Antibody Fv variants against UPF0213 protein PMI17_01064

The binder covered a surface of UPF0213 protein PMI17_01064 made of an exposed strand, two helical stretches and neighbouring loops, where leucine, valine and alanine side chains lay among polar ones. All structures and outcomes here were computed, so each change in binding is a prediction rather than a measurement.

Target sequence: MEQGWQLYLLQTAAGMLYTGITTDVNRRLQQHQQGRGARSLRGKGPLTLVFHCDAGDRAAASRLEYQVKQLSRAQKLRLVAQQPPCLTTWFSRND

Starting Fv: VH: EVTLKESGPALVKPTQTLTLTCTFSGFSSSRSYLEAGWIRQPPGKALEWLANIEALDKKEYNPSLKNRLTISKDTSKNQVVLTMTNMDPVDTATYYCARIILNAPTVWGQGTMVTVSS VL: DIQMTQSPSSLSASVGDRVTITCLASEDISRNLAWYQQKPGKAPKLLIYAASLLFSGVPSRFSGSGSGTDYTLTISSLQPEDFATYYCQQSKRFPLTFGGGTKVEIK

Structure prediction before any mutation:
């Protein structure tokens, strides 16, 4: 009954891509939709989940979150379109 | 690799309710499923978007179909269901389900032809 | 609703030709545009998303360009398997809408 961390991306109504980590994507997305999550997402709804994957423990998930946040918009769109099951492998292939 | 298959009746009488089911394959967990939708194409005509449903059950409908549409999902069966009420001969079309990414249908089912006639 | 006007409605071309198809949106869609290829009796296939990004497995002879309201799909050297109908689709706002299609035929 181990609950690992997940990495996810949301798209705002304006098309901005937001990166986050959580142990429960569904609950976290509901928090964002209700304005109880990240300040940068307040008033930016409707929000759409466009990617998620398992990201290991919190430390590993935090490192992946940092790496994803450094991607350009075009690179994030490519990540989302490819829907990789594992980001560690995806980063190895693409850099 | 995700694949989709539509199922439902090939023939529907006017005024009846159409129910179409889309079954997703090629993933083992609901975490792979993000958003799905339905698109139709009358014979020889352009594509028309019908509805989307995302992982948290948020739904979007084509407003031109004025409350005739209901989309739902059953995550345990990897299924998405479209219901369309009060069918009319003008609704004769091939109906496609699709995986939706960034508001674009990216993986399409093969489609199912639905004919509406007496 | 965002109307998508696609031109031409049909064209004839030879293998090796450069083919250009245009799509005009009734308002700014900020590069939220996809291109699809559809062969008779088959479902559409995604070619291009986000106006210019090539979908996985799509040959590099396909390219997309444009911004604002004006978008273009280009096939740099037409191949026999490229004879099909092509659709654009805006992905900016619901309802999602498609162009009327462009049929590419062999000359």
């Amino acid at each position: 009954m181990e609950q690992g961390w997940q990495l996810y991306l949301l798209q705002t109504a304006a098309g901005m891509l937001y990166t986050g980590i959580t142990t429960d994507v569904n609950r976290r997305l509901q928090q964002h939709q209700q304005g109880r999550g990240a300040r940068s997402l307040r008033g930016k709804g409707p929000l759409t989940l466009v990617f998620h994957c398992d990201a290991g423990d919190r430390a590993a998930a935090s490192r992946l979150e940092y790496q994803v946040k450094q991607l350009s918009r075009a690179q994030k769109l490519r990540l989302v379109a490819q829907q990789p099951p594992c980001l560690t492998t995806w980063f190895s292939r693409n850099d | 690799e995700v694949t989709l298959k539509e199922s439902g009746p090939a023939l529907v009488k006017p005024t009846q309710t159409l129910t179409l089911t889309c079954t997703f394959s090629g993933f083992s967990s609901s975490r792979s499923y993000l958003e799905a939708g339905w698109i139709r194409q009358p014979p020889g005509k352009a594509l028309e978007w019908l509805a989307n449903i995302e992982a948290l059950d948020k739904k979007e409908y084509n407003p031109s179909l004025k409350n005739r549409l209901t989309i739902s999902k059953d995550t345990s069966k990897n299924q998405v269901v479209l219901t369309m009420t009060n069918m009319d001969p003008v609704d004769t079309a091939t109906y496609y389900c699709a995986r939706i990414i960034l508001n674009a249908p990216t993986v399409w089912g093969q489609g199912t032809m639905v004919t509406v006639s007496s | 609703d965002i109307q998508m006007t696609q031109s031409p409605s049909s064209l004839s071309a030879s293998v090796g030709d450069r083919v250009t198809i245009t799509c005009l949106a009734s308002e700014d869609i900020s590069r939220n545009l996809a291109w699809y290829q559809q062969k008779p009796g088959k479902a559409p296939k995604l070619l291009i998303y986000a106006a210019s990004l090539l979908f996985s497995g799509v040959p590099s002879r396909f390219s997309g360009s444009g911004s604002g309201t004006d978008y273009t799909l280009t096939i740099s050297s037409l191949q026999p398997e490229d004879f099909a109908t092509y659709y654009c689709q805006q992905s900016k706002r619901f309802p999602l809408t498609f162009g009327g299609g462009t049929k590419v035929e062999i000359k």

Numbering is sequential along each chain and follows no antibody scheme. In the starting model, heavy-chain Arg31 lay against target Gln6 and made a backbone hydrogen bond with His52, while heavy-chain Leu56 rested on target Asn26 and Leu29. Heavy-chain Ile101 and Leu102 together covered target Val50, Leu77, Val80 and Gln83. Light-chain Tyr49 met target Leu77 and Ala81, and light-chain Leu53 also reached Leu77. This design was the first lead.

1. Heavy-chain Arg31Lys + light-chain Phe55Met was predicted to be damaging. The CDR-H1 arginine had contacted target Gln6 and His52, and the CDR-L2 phenylalanine had grazed target Ala81. Although the edits preserved positive charge and hydrophobicity respectively, the mutant could not be placed reliably on the target, and their effects could not be separated.

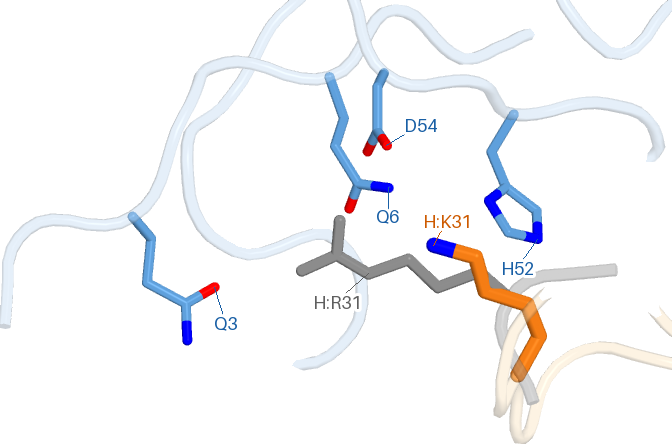
Heavy-chain Arg31Lys beside target Gln6, His52 and Asp54, with the old side chain gray, the new one orange and target residues blue. Dashes in these pictures mark polar contacts in a single prediction; the discussion ignores those that don't recur across predictions.

2. Heavy-chain Tyr33Glu alone was predicted to be severely damaging. The CDR-H1 tyrosine had only brushed target His52, yet exchanging its ring for a carboxylate left no dependable binding pose. So faint a contact did not explain so large a loss.

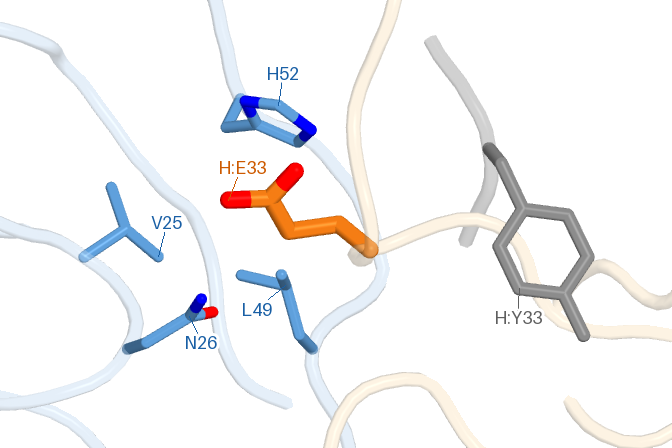
Heavy-chain Tyr33Glu, overlaid on the earlier pose, near target Asn26, Leu49 and His52.

3. For heavy-chain Leu56Ile + Ile101Thr + light-chain Tyr49Arg, the predicted effect was highly damaging. The original residues had covered target Asn26 and Leu29, Val80 and Gln83, and Leu77 and Ala81, respectively. No convincing pose remained. Placing threonine and arginine against a largely nonpolar helix face was a plausible cause, and the starting design remained the current lead.

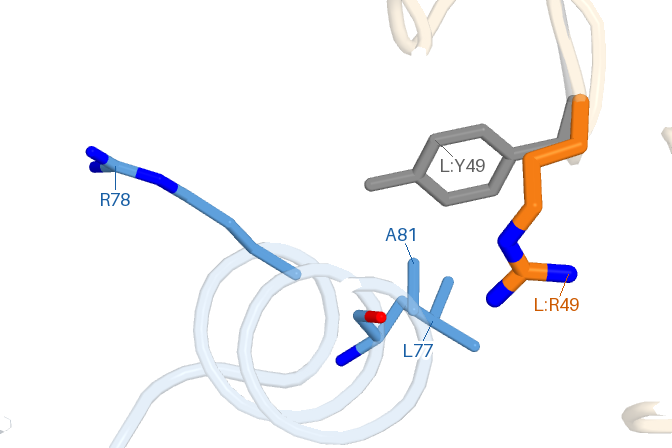
Light-chain Tyr49Arg, overlaid on the earlier pose, beside target Leu77, Arg78 and Ala81.

4. Heavy-chain Ala55Val + Lys58Arg, both in CDR-H2, was predicted to be advantageous and became the current lead. Where lysine had grazed target Pro46, arginine lay against it and hydrogen-bonded to Thr48. The valine made no steady contact, whereas alanine had lightly touched target Leu49. Heavy-chain Arg31 also gained hydrogen bonds to the target backbone at His52 and Gln83 and to the Gln83 side chain. The new guanidinium, able both to pack and to donate hydrogen bonds, offered a possible explanation, though neither edit was tested alone.

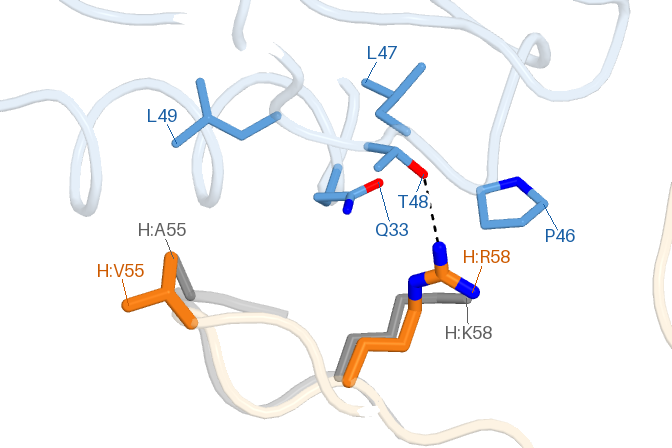
Heavy-chain Ala55Val + Lys58Arg near target Pro46, Thr48 and Leu49.

5. Heavy-chain Ser30Leu + Leu34Gln + Ile101Tyr was predicted to be very damaging. The serine had only skimmed target Gln6, His52 and Asp54, but the leucine had rested on strand residues Leu49, Val50 and His52, and the isoleucine on Val80 and Gln83. The mutant had no reliable pose. A polar amide on the strand or a bulky ring beside the helix could each have spoiled the fit.

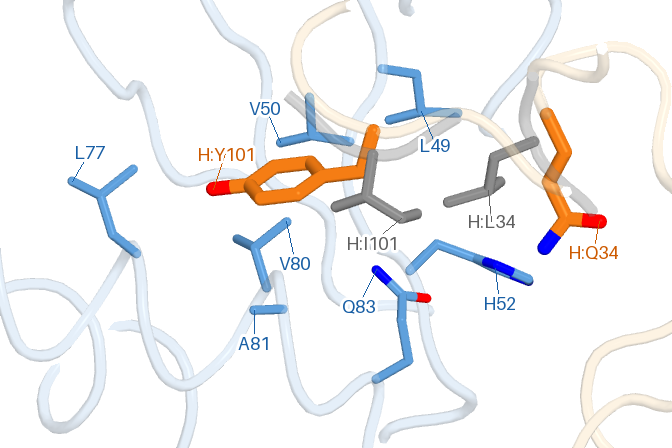
Heavy-chain Leu34Gln + Ile101Tyr among target Leu49, Val50, His52, Val80 and Gln83.

6. The single CDR-H1 edit heavy-chain Glu35Thr was predicted to be advantageous and was carried forward. Both side chains made only glancing contact with target Thr48, while light-chain Leu53 gained packing against target Ala74. Removing a charge near the interface may have helped the loops settle, but the local contacts did not explain the gain.

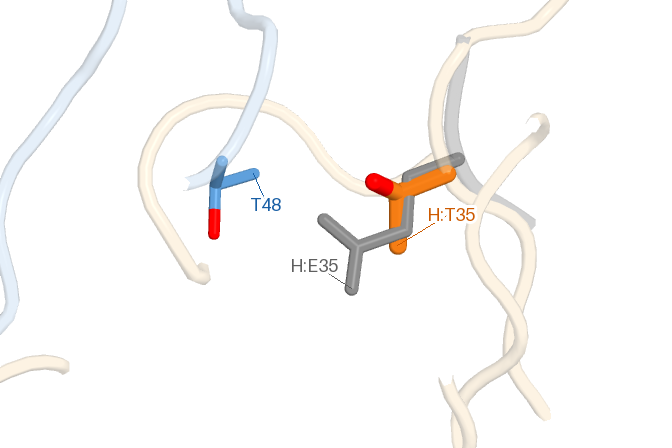
Heavy-chain Glu35Thr beside target Thr48.

7. Combining heavy-chain Arg58Tyr + light-chain Leu53Glu + Phe55Asn was predicted to be severely damaging. Tyrosine kept neither of the arginine's contacts with target Pro46 and Thr48. In CDR-L2, glutamate merely brushed target Ala74 where leucine had covered Ala74 and Leu77, and asparagine lost the light touch on Ala81. Heavy-chain Leu102 also came away from target Leu77. The mutant seemed to weaken two regions at once, with polar side chains ill suited to the helix.

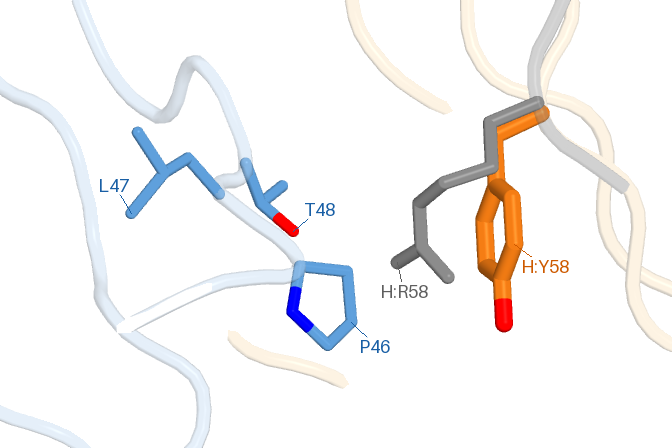
Heavy-chain Arg58Tyr near target Pro46, Leu47 and Thr48.

8. Heavy-chain Arg31Ser + Arg58Glu + Arg99Ser gave a strongly damaging prediction. All three arginines had hydrogen-bonded to the target: the first to His52 and Gln83, the second to Thr48 and the third, in CDR-H3, to Gln83. No trustworthy pose was found, plausibly because serine lacks their reach and glutamate their donor groups.

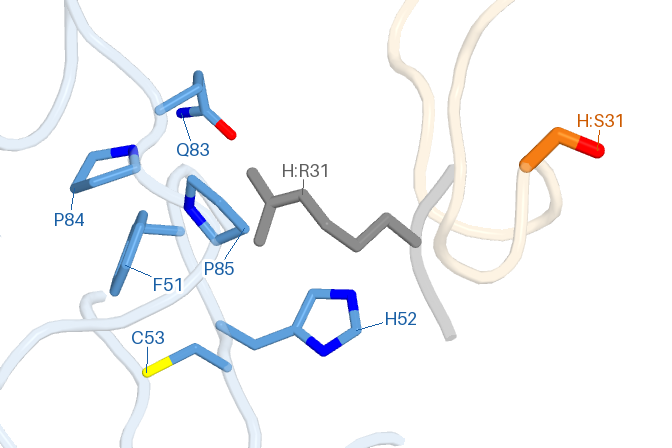
Heavy-chain Arg31Ser, overlaid on the earlier pose, near target His52, Gln83 and Pro85.

9. Heavy-chain Leu34Val + Leu56Ile was predicted to be damaging. The shorter valine gave up target Leu49 and Val50 and only grazed Gln83, while isoleucine kept target Leu29 but traded Asn26 for Gln33. Heavy-chain Val55 picked up target Leu49, and light-chain Leu53 lost target Ala74. Both edits preserved hydrophobicity, suggesting that length or branching mattered too.

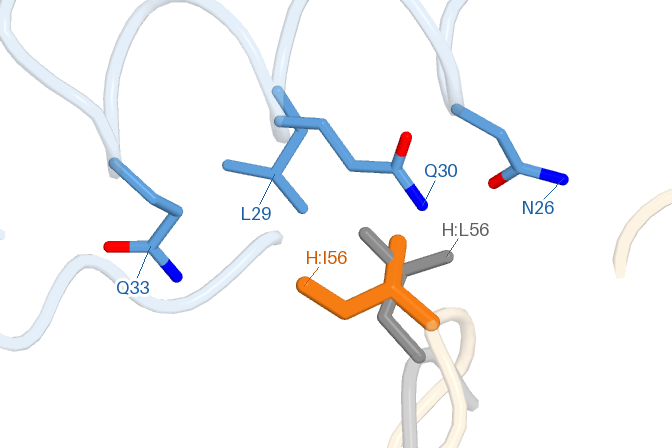
Heavy-chain Leu56Ile beside target Asn26, Leu29, Gln30 and Gln33.

10. On its own, the framework edit light-chain Tyr49Gln was predicted to be damaging. The ring had lain across target Leu77 and Ala81, whereas glutamine scarcely reached Ala81. Heavy-chain Leu102 also lost target Leu77, and light-chain Leu53 lost target Ala74. The tyrosine therefore appeared both to cover the helix and to support its neighbours' packing.

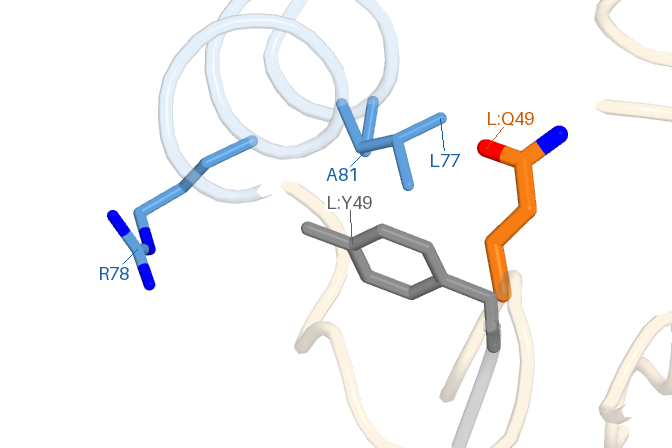
Light-chain Tyr49Gln beside target Leu77, Arg78 and Ala81.

11. Heavy-chain Ser30Gln + Arg31Leu + Leu102Tyr was predicted to be highly damaging. The serine had been peripheral, but the arginine had hydrogen-bonded to target His52 and Gln83, and the CDR-H3 leucine had nestled among target Val50, Leu77 and Val80. The mutant's placement was uncertain, so lost hydrogen bonds and crowding by the larger ring remained only possible causes.

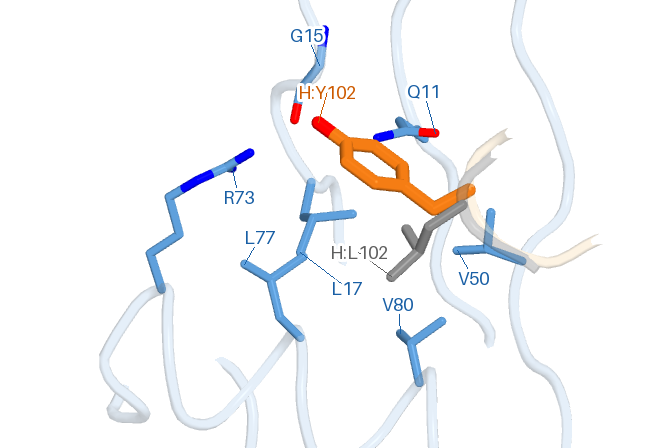
Heavy-chain Leu102Tyr, overlaid on the earlier pose, among target Leu17, Val50, Leu77 and Val80.

12. With heavy-chain Leu34Val + Thr35Ser + Glu54Phe, the predicted effect was damaging. Valine again lost target Leu49 and Val50, and serine brushed Leu49 instead of Thr48. Phenylalanine still lay against target Thr48 but could not replace the glutamate's hydrogen bond. The pose shifted: heavy-chain Arg31 exchanged its hydrogen bonds to target His52 and Gln83 for contact with Gln6 and a salt bridge to Asp54, and heavy-chain Tyr33 met target Asn26. These gains apparently did not offset the losses.

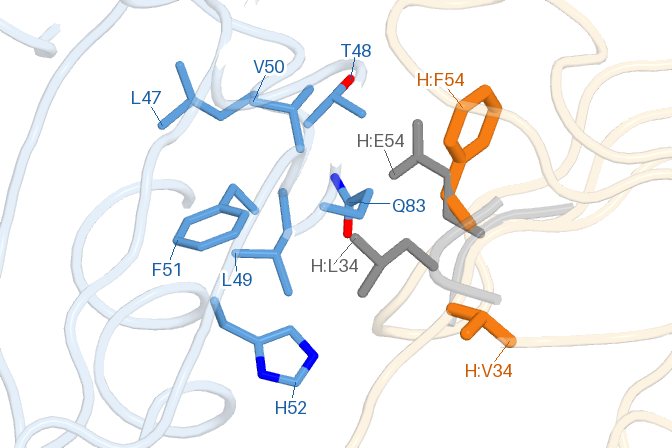
Heavy-chain Leu34Val + Glu54Phe along target Thr48, Leu49, Val50 and His52.

13. Heavy-chain Glu54Arg + light-chain Ser91Ala was predicted to be damaging. The CDR-H2 glutamate's hydrogen bond and packing with target Thr48 dwindled to a faint touch by arginine. Heavy-chain Arg58 lost target Pro46, although heavy-chain Leu56 gained target Gln30. The CDR-L3 position had no steady contact before or after. Losing an acceptor and adding positive charge near another arginine may have unsettled CDR-H2.

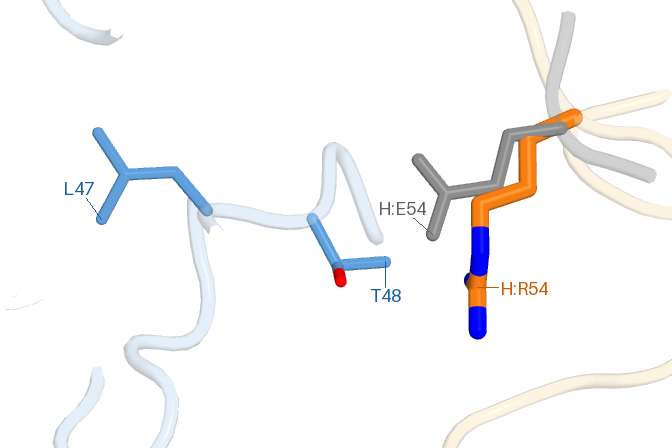
Heavy-chain Glu54Arg near target Leu47 and Thr48.

14. A severely damaging outcome was predicted for heavy-chain Arg31Thr + Glu54Asn + light-chain Ala50Phe.

Hmm

Correction aside, the arginine had bonded to target His52 and Gln83, the glutamate to Thr48, and the alanine had sat lightly against Leu77. No reliable pose emerged. Shortened polar side chains or added bulk beside the helix could have been responsible, and mutant 6 remained the current lead.

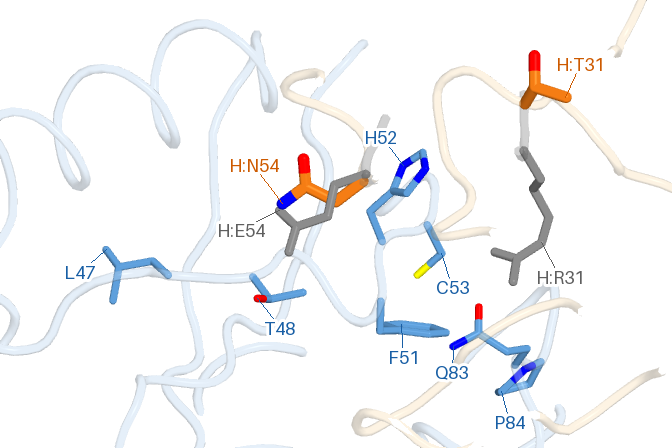
Heavy-chain Arg31Thr + Glu54Asn, overlaid on the earlier pose, near target Thr48, His52 and Gln83.

15. Heavy-chain Tyr33Glu + Val55Ala + light-chain Ser91Ala was predicted to be advantageous and became the current lead. The tyrosine had made no steady contact, whereas glutamate lay against target Asn26 and hydrogen-bonded to it. The restored heavy-chain Ala55 rested on target Leu49, and light-chain position 91 still lacked steady contact. Heavy-chain Phe27 gained target Pro85 and heavy-chain Leu34 gained target Phe51 and His52, while heavy-chain Arg99 released target Gln83. Since Tyr33Glu had been predicted to be severely damaging in mutant 2, its value seemed to depend on context. One possibility was that the earlier removal of heavy-chain Glu35 avoided repulsion between two nearby carboxylates.

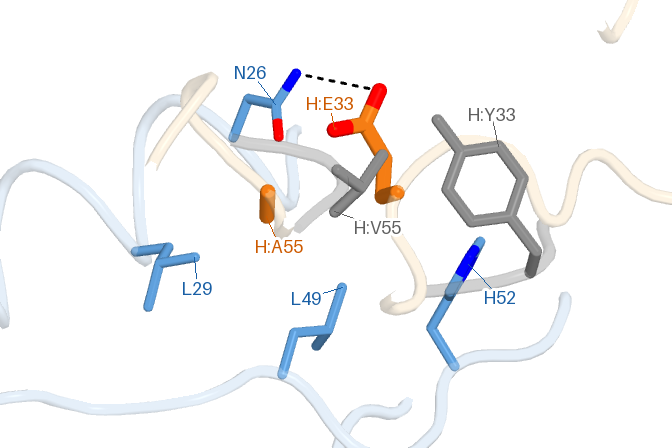
Heavy-chain Tyr33Glu + Val55Ala near target Asn26, Leu29 and Leu49, with the earlier binder overlaid on the new pose.

16. Heavy-chain Leu56Asp + light-chain Tyr49Ile + Ala50Gly was predicted to be very damaging. Aspartate kept target Leu29 and hydrogen-bonded to Gln33, but surrendered Asn26 and Gln30. Isoleucine only grazed target Ala81, and neither light-chain position still reached Leu77. Heavy-chain Phe27 and Glu54 also lost target Pro85 and Thr48, respectively. Thinner packing on both helices probably outweighed the new hydrogen bond.

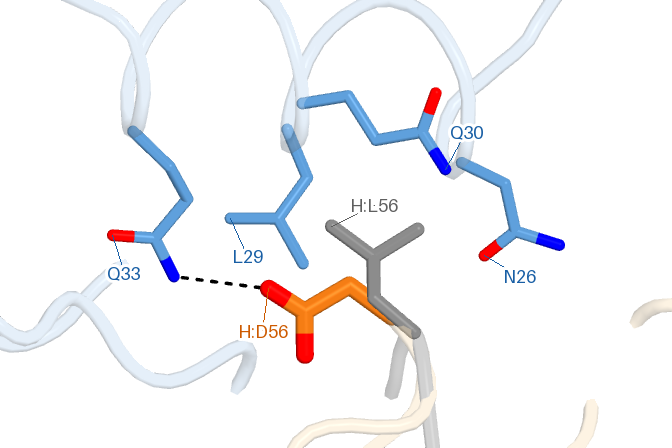
Heavy-chain Leu56Asp beside target Asn26, Leu29, Gln30 and Gln33.

Mutant 15 was the best design overall, with a confidently modelled interface and far better predicted binding than the start. It carried heavy-chain Tyr33Glu + Glu35Thr + Lys58Arg + light-chain Ser91Ala.

Final Fv: VH: EVTLKESGPALVKPTQTLTLTCTFSGFSSSRSELTAGWIRQPPGKALEWLANIEALDRKEYNPSLKNRLTISKDTSKNQVVLTMTNMDPVDTATYYCARIILNAPTVWGQGTMVTVSS VL: DIQMTQSPSSLSASVGDRVTITCLASEDISRNLAWYQQKPGKAPKLLIYAASLLFSGVPSRFSGSGSGTDYTLTISSLQPEDFATYYCQQAKRFPLTFGGGTKVEIK

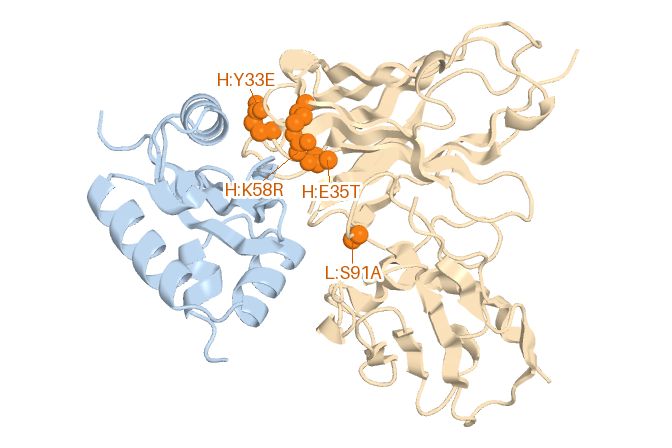
The whole final complex, with the target pale blue, the binder pale orange and side chains that differ from the start as orange spheres.

The predictions favored well-fitted nonpolar side chains on three parts of this target. Heavy-chain Leu34 and Ala55 covered the strand around target Leu49, and heavy-chain Leu56 covered the helix at target Leu29. Heavy-chain Ile101 and Leu102, with light-chain Tyr49, Leu53 and Phe55, covered the helix bearing target Leu77, Val80 and Ala81. Of these, only the preference for light-chain Tyr49 was isolated by a single edit.

Around that packing, the predictions favored hydrogen-bonding side chains with enough reach: heavy-chain Arg31 to the backbone of target Gln83, and heavy-chain Glu54 and Arg58 to target Thr48. They preferred threonine to glutamate at heavy-chain position 35, and favored heavy-chain Glu33 against target Asn26 only alongside other edits. Mostly on the evidence of combined edits, they argued against replacing those two arginines or heavy-chain Glu54, shortening heavy-chain Leu34, putting bulky rings at heavy-chain positions 101 and 102, and turning the nonpolar contact residues polar or charged.